# Reshaping a minibinder against a Fusobacterium GDSL-like lipase/acylhydrolase

The binder covers a patch of this Fusobacterium GDSL-like lipase/acylhydrolase where a helix rich in charged side chains lies beside a stretch of loop and short helix with exposed leucines, isoleucines and tyrosines. The binder, 92 residues long, lays its second and third helices across that surface. Every structure and outcome here comes from computation, not measurement.

Target sequence: MYKVIMLGDSLINWNYKSSYINYGKNGYMTRDVLWLLDENKEIYGDIGILLVGVNDFFANMEFEKSKNYYAEIVKELEKRVKEIILISLLPTDKEIVNRKIELFNKWIKKNYSKNFLNLYLYFIDINLKMRVEYTTDGIHLNNKGYDLFNEILNKKVLELTLY

Starting binder: FERLKIVNAELKEIYKAAKKEAGDDKELQDALDIADFNIDSADELLEMIENGEASPEKVEQVKFFQKHKIGPNLKAVPQVAPVLDELFALVQ

In silico complex, binder last:
């Protein structure tokens, strides 16, 4: 009944337990997701889920460029879906990257507060790093991590479908 | 629990004051943005606790955000350090 699509990088791509339509691709940056949408006008749905941005930081993309590409993705999704869920970037095992992640999450929340879904708070531990029980390598989620991820995401999707 | 809500509200007020003091200093503004994000995350946890999802883990996570993510980033603006020290003394 509801068509739910997901776009993003490896965190989306490897979410095998989700039944949503998965357009995630390993290594995707914000500009790659925008390119995907520009090249594929048939991508549409009722709910669009986005999780992308950490690979921009690994590639040392300028922060303002990342914001601009992200904003363009959101503008395009507004044409393609009825509802948008913007998932916060998740923590990693690297403090320097996490500083950039927190800044980006603040920017997303400031500009898109009603679409923002804060998963960061569930995955960060007392050592300011990704909780070890949810990750294989400090960046990617294990099965337990995806169980938590999907529990929260599915609850949000359900809320949007209940009117 | 009520003390944590009061502390988080006070941290938001301190954030607003620190934001004005930071001016155009990008490093200070970045630190303050991080503090604000974590204030908001703590508020989400506090709301869950208030709505019946209380657990010792959530309470400890709120304390963690306040002491280790919010406080240190606000202290990047030295003018607010005394009021932060006083505030955290009240939490135990």
């Amino acid at each position: 009944m509801y068509k739910v699509i997901m776009l993003g990088d490896s965190l989306i791509n490897w979410n095998y337990k989700s039944s949503y339509i998965n357009y995630g691709k390993n290594g995707y940056m914000t500009r790659d997701v925008l390119w995907l949408l520009d090249e594929n006008k048939e991508i549409y749905g009722d709910i669009g889920i986005l999780l992308v941005g950490v690979n921009d930081f690994f590639a040392n993309m300028e922060f303002e460029k990342s914001k601009n590409y992200y904003a363009e993705i959101v503008k395009e999704l507004e044409k393609r879906v009825k509802e948008i869920i913007l998932i916060s970037l998740l923590p990693t095992d690297k403090e320097i990257v996490n500083r950039k992640i927190e800044l980006f999450n603040k920017w997303i929340k400031k500009n898109y507060s009603k679409n923002f879904l804060n998963l960061y708070l569930y995955f960060i531990d007392i050592n300011l790093k990704m909780r070890v029980e949810y990750t294989t390598d400090g960046i990617h989620l294990n099965n337990k991590g995806y169980d938590l991820f999907n529990e929260i995401l599915n609850k949000k999707v359900l809320e949007l479908t209940l009117y | 629990f009520e003390r944590l809500k009061i502390v988080n509200a006070e941290l938001k007020e301190i954030y607003k004051a620190a934001k004005k003091e930071a001016g155009d200093d990008k490093e200070l503004q970045d630190a303050l943005d991080i503090a604000d994000f974590n204030i908001d995350s703590a508020d989400e946890l506090l709301e869950m606790i208030e709505n019946g999802e209380a657990s010792p883990e959530k309470v400890e996570q709120v304390k963690f955000f306040q002491k280790h993510k919010i406080g240190p980033n606000l202290k990047a603006v030295p003018q607010v350090a005394p009021v932060l020290d006083e505030l955290f003394a009240l939490v135990q």

Each mutant is made from the best design so far, called the reference, and compared with it.

## F37→S and K69→E

Together these swaps severely compromise predicted affinity. In the reference, F37 on binder helix 2 nestles among target E102, N105, K106, F116, N118 and Y120, while K69 on helix 3 forms a salt bridge with target E102 and touches L128. The mutant cannot be placed reliably. Serine probably leaves the ring's site empty, and glutamate may repel E102.

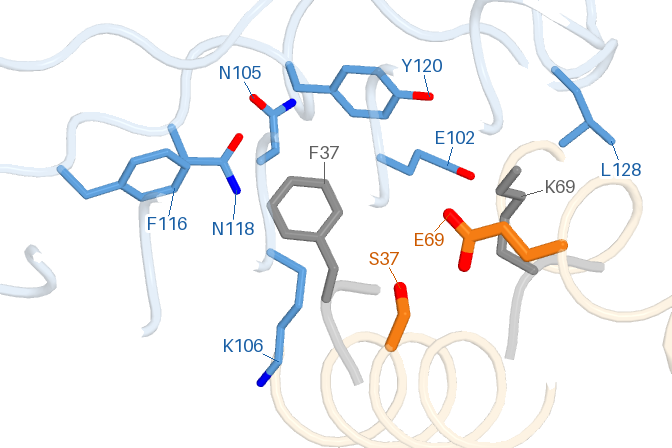
F37→S and K69→E are laid onto the reference pose near target E102, F116, Y120 and L128, with old side chains gray, new ones orange and target residues blue. Throughout, dashed lines are the polar contacts of just the one model drawn; a bond that most other predictions lack is treated as absent in the text.

## I34→Y and D36→E

Next to the reference, this mutant is predicted to bind far worse. On helix 2, binder I34 rests against target R99, E102 and L103, and binder D36 pairs with target K106. No dependable pose emerges after the swaps. Tyrosine may be too bulky, or the longer acid may misplace its charge, but the two effects cannot be separated.

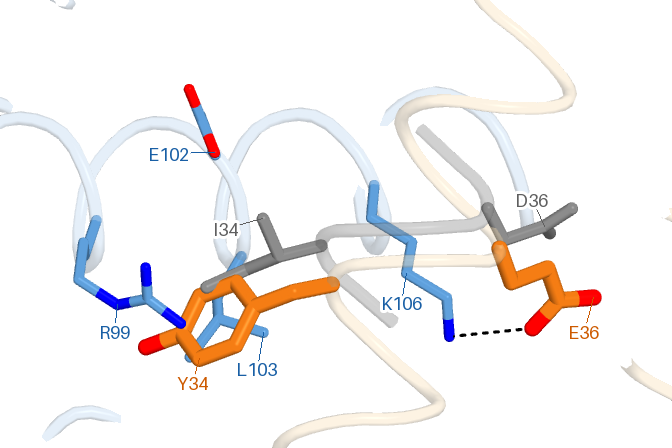
I34→Y and D36→E are shown with target R99, E102, L103 and K106.

## F37→T and D40→W

Against the reference, this pair ranks far lower for predicted binding, and its position on the target is uncertain. Threonine cannot offer the broad face of the F37 ring, and tryptophan cannot keep the salt bridge from binder D40 to target K109. Either loss could account for the drop.

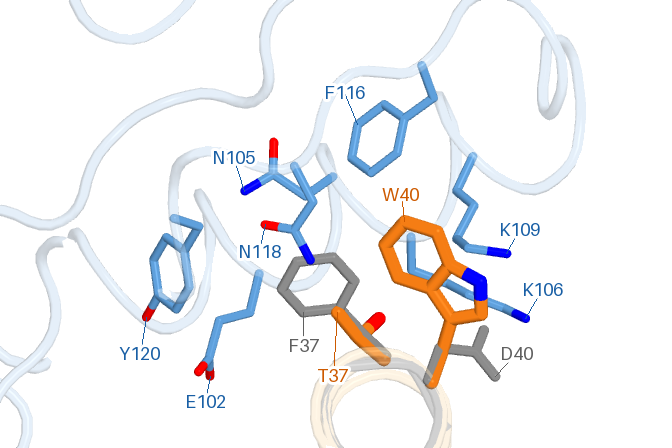
F37→T and D40→W are overlaid on the reference pose beside target K106, K109, F116 and Y120.

## E44→Y, Q61→I and F64→R

These swaps produce roughly equivalent modelled binding, and the reference stays. Binder Y44 leans on target L121 as the glutamate does. On helix 3, I61 trades a hydrogen bond to target R131 for contact with D125 and I126. Binder R64 keeps the phenylalanine's contacts with target I126 and L128, loses D125, and hydrogen-bonds to the I126 backbone. Gains and losses may simply cancel.

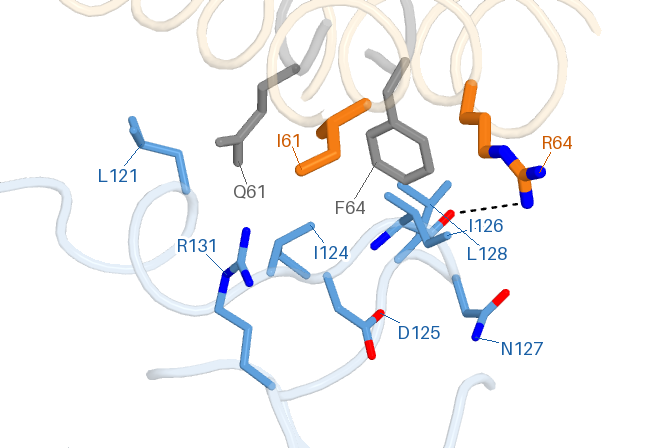
F64→R and Q61→I appear with target D125, I126, L128 and R131.

## M48→Q and H68→E

This pair boosts predicted affinity and becomes the reference. Binder M48, on helix 2, merely lies against target Y122, whereas glutamine hydrogen-bonds to it, plausibly a better match for a tyrosine with its polar hydroxyl. Binder position 68 makes no lasting contact as either residue here. The hydrogen bond is the visible change, though neither swap is tested alone.

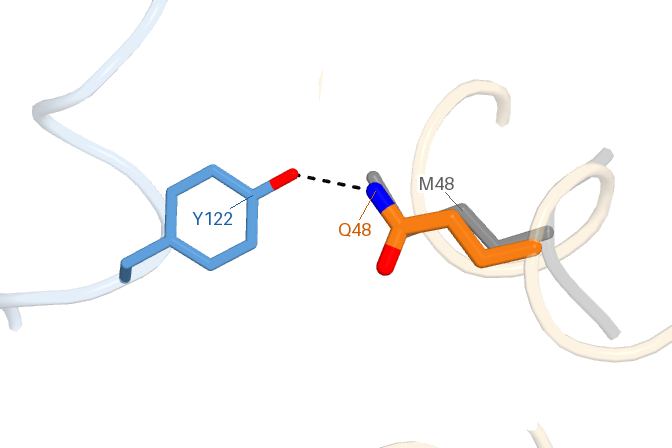
M48→Q is shown beside target Y122.

## Q48→W and K69→I

This mutant is expected to bind far worse than the new reference, and it has no trustworthy pose. Tryptophan replaces the amide that bonds to target Y122, and isoleucine removes the charge that pairs with target E102. Losing both polar links is a likely cause, although the bulk of tryptophan could also matter.

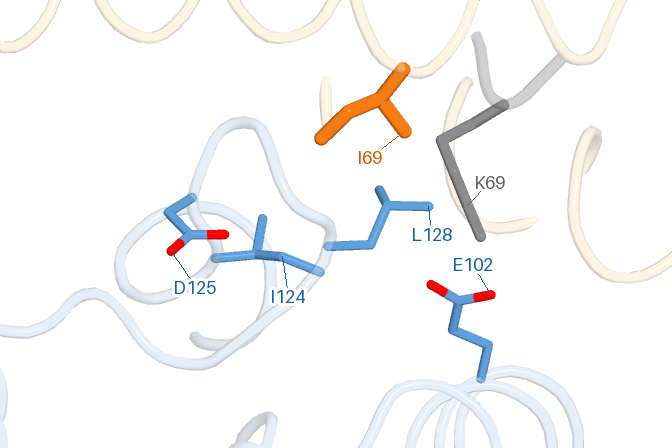
K69→I is shown among target E102, I124, D125 and L128.

## E57→D and K69→V

Measured against the reference's computed binding, this mutant ranks lower. On helix 3, the shorter D57 loses the salt bridge that E57 makes with target R131, while also escaping the like charge of target E133. Binder V69 still touches target L128 but cannot pair with E102. New polar contacts elsewhere, including binder E44 to target K109, apparently fail to make up for the lost bridges.

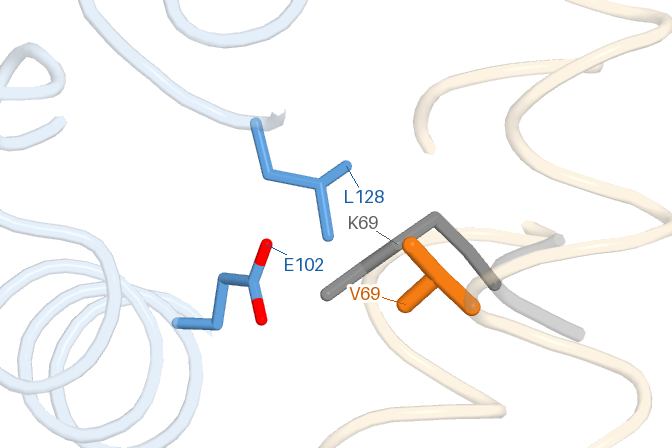
K69→V appears with target E102 and L128.

## Q61→E and F64→L

These swaps produce looser predicted binding. In the current reference, binder Q61 hydrogen-bonds to the backbone of target L121 and I124. Glutamate, lacking the amide's donor group, pairs with target R131 instead, and the bridges from binder E57 to R131 and binder D40 to target K109 disappear. Binder L64 keeps target I126 but loses L128. The new charge pair seems poor compensation.

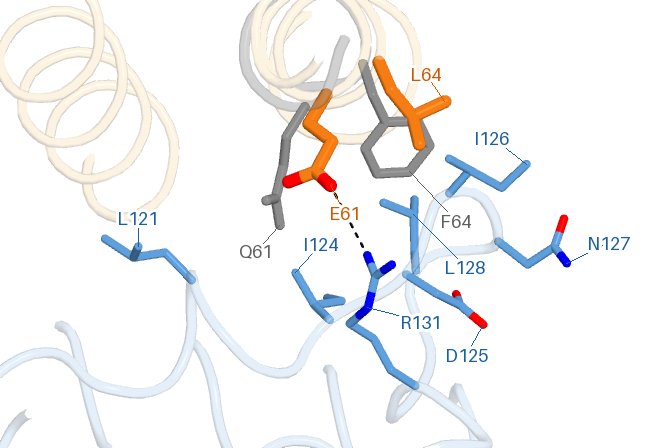
F64→L and Q61→E are shown with target L121, I124, I126, L128 and R131.

## D33→E and E44→R

This double swap on helix 2 compromises predicted affinity. Binder E33 keeps the aspartate's contact with target K106 and adds a salt bridge to it, while binder R44 still lies on target L121. The contacts do not explain the decline, and they show that an extra salt bridge is no guarantee of a better design.

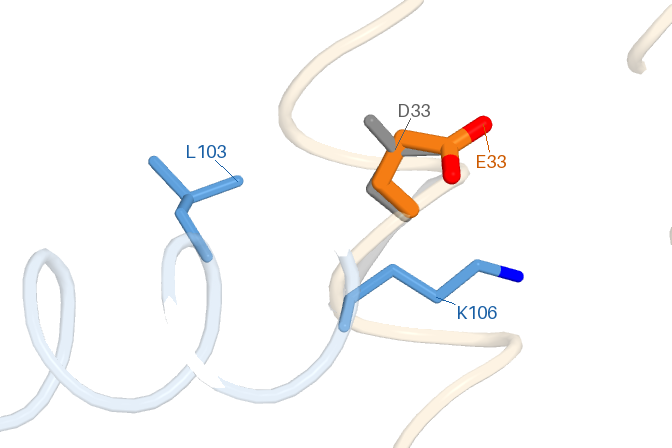
D33→E is shown near target L103 and K106.

## F37→E, S41→D and F65→H

Beside the reference, this mutant is modelled as binding far worse, with no reliable placement. In the reference, binder S41 hydrogen-bonds to target N118 and touches L121, and binder F65 covers target L121 and I124. The swaps put charges at 37 and 41 and a more polar ring at 65, all probably costly to bury against these largely nonpolar neighbours.

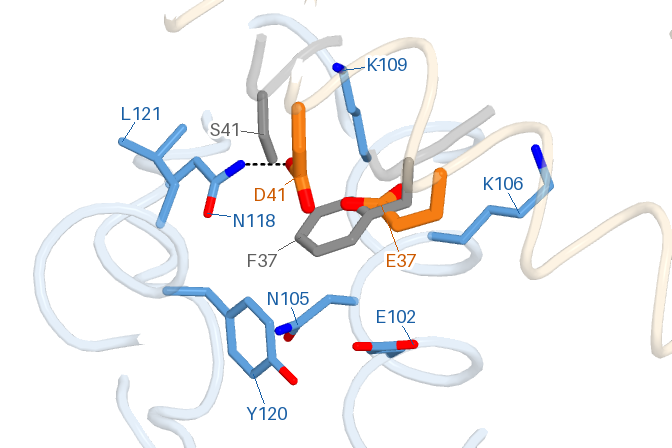
F37→E and S41→D appear with target E102, K106, N118, Y120 and L121.

## D33→F and N38→W

Set against the reference, this mutant ranks lower for predicted binding. Binder F33 reaches beyond target K106 to L103, W107 and K110. Where binder N38 only grazes target E102, tryptophan hydrogen-bonds to it and also meets Y120 and I124. However, binder Q61 and F65 both lose their hold on target I124, suggesting that the added bulk displaces useful contacts.

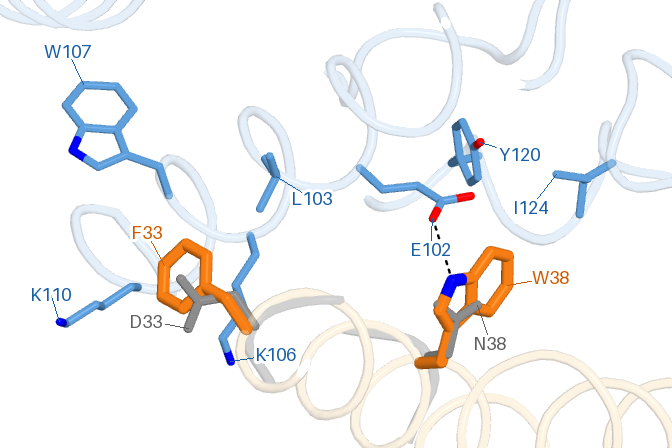
D33→F and N38→W are shown with target E102, K106, W107, Y120 and I124.

## D30→H and F37→Y

These swaps produce much looser predicted binding, and no convincing pose. Binder D30 ordinarily sits against target L103. Tyrosine adds only a hydroxyl to F37, but that closely surrounded site may have neither room nor a partner for it. The histidine could also share the blame.

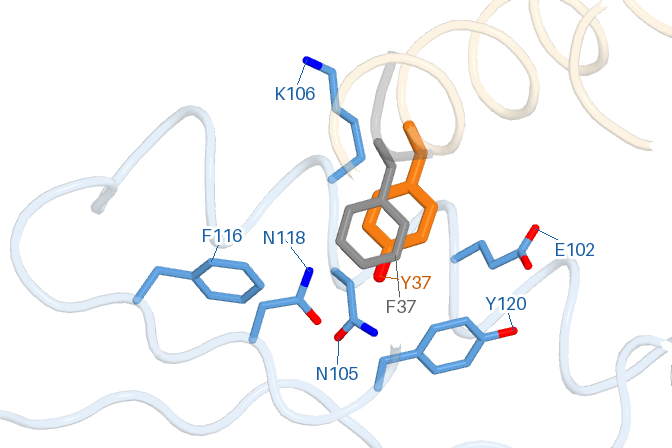
F37→Y is shown among target E102, N105, K106, F116, N118 and Y120.

## E60→K and F64→L

This pair on helix 3 raises predicted affinity and is carried forward. Binder position 60 has no persistent target contact before or after, and L64 touches target I126 and L128 just as F64 does, so the contacts leave the gain unexplained. The same leucine fares worse alongside Q61→E, which suggests that its companion swap makes the difference.

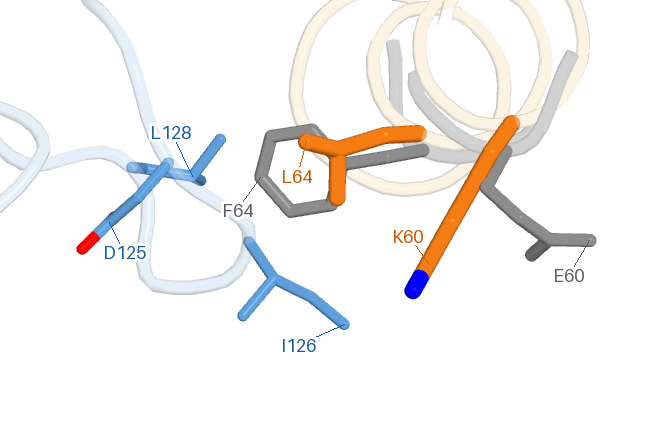
F64→L and E60→K appear with target D125, I126 and L128.

## F1→M, N8→Q and A31→D

This mutant is predicted to bind better than the reference and replaces it. Binder positions 1, at the terminus, and 8, in helix 1, make no stable target contact either way. Nor does A31, but aspartate there forms a salt bridge with target R99, extending helix 2's acidic face. Binder N38 also gains a hydrogen bond to target E102, while binder L64 loses target L128. The new bridge is a plausible cause, though it is not isolated.

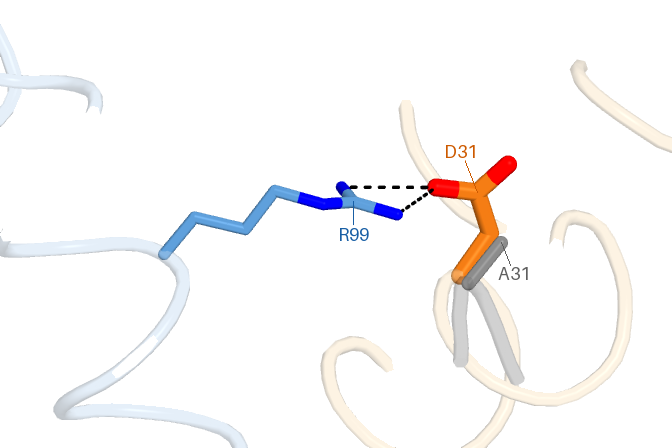
A31→D is shown beside target R99.

## D36→W and L45→W

Compared with the reference, this mutant ranks far lower for computed binding. Binder W36 still lies against target K106 but forfeits the salt bridge. Binder W45 keeps the leucine's contact with target L121 and adds Y122. Although binder Y15 and D33 pick up polar links to K106, binder N38, D40 and S41 lose contacts with target E102, K109 and L121, respectively. The large rings may be unseating helix 2.

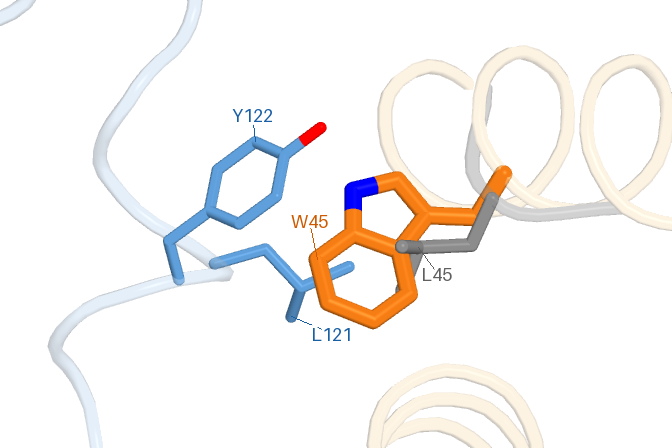
L45→W appears with target L121 and Y122.

## The final design and what the target wants

The best design carries F1→M, N8→Q, A31→D, M48→Q, E60→K, F64→L and H68→E. It is predicted to bind far better than the start, with a confidently modelled interface.

Final binder: MERLKIVQAELKEIYKAAKKEAGDDKELQDDLDIADFNIDSADELLEQIENGEASPEKVKQVKLFQKEKIGPNLKAVPQVAPVLDELFALVQ

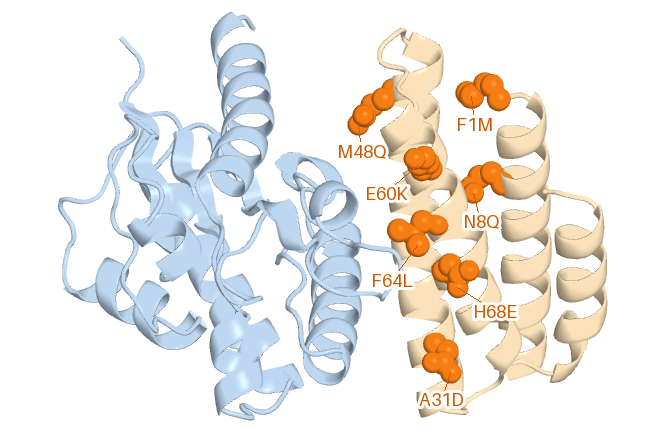
The final complex has the target in pale blue and the binder in pale orange, with side chains that differ from the start as orange spheres.

The predictions favor a nonpolar centre, with binder F37 in the site lined by target F116 and Y120, binder I34 against target L103, and binder L45 and F65 on target L121. Every mutant that replaces F37 fares far worse, even with tyrosine, although each carries other swaps too.

Around that centre they favor complementary charges: binder acids at 27 and 31 for target R99, at 36 for K106, at 40 for K109 and at 53 for K155. Binder K69 answers target E102, and every mutant lacking it ranks lower. Glutamines at binder positions 48 and 61 supply hydrogen bonds to target Y122 and the nearby backbone, while leucine suffices at 64.

The changes to avoid, on these predictions, are polar replacements in the centre, loss of the established charge pairs, and tryptophans along helix 2, where added contacts can come at the expense of existing ones.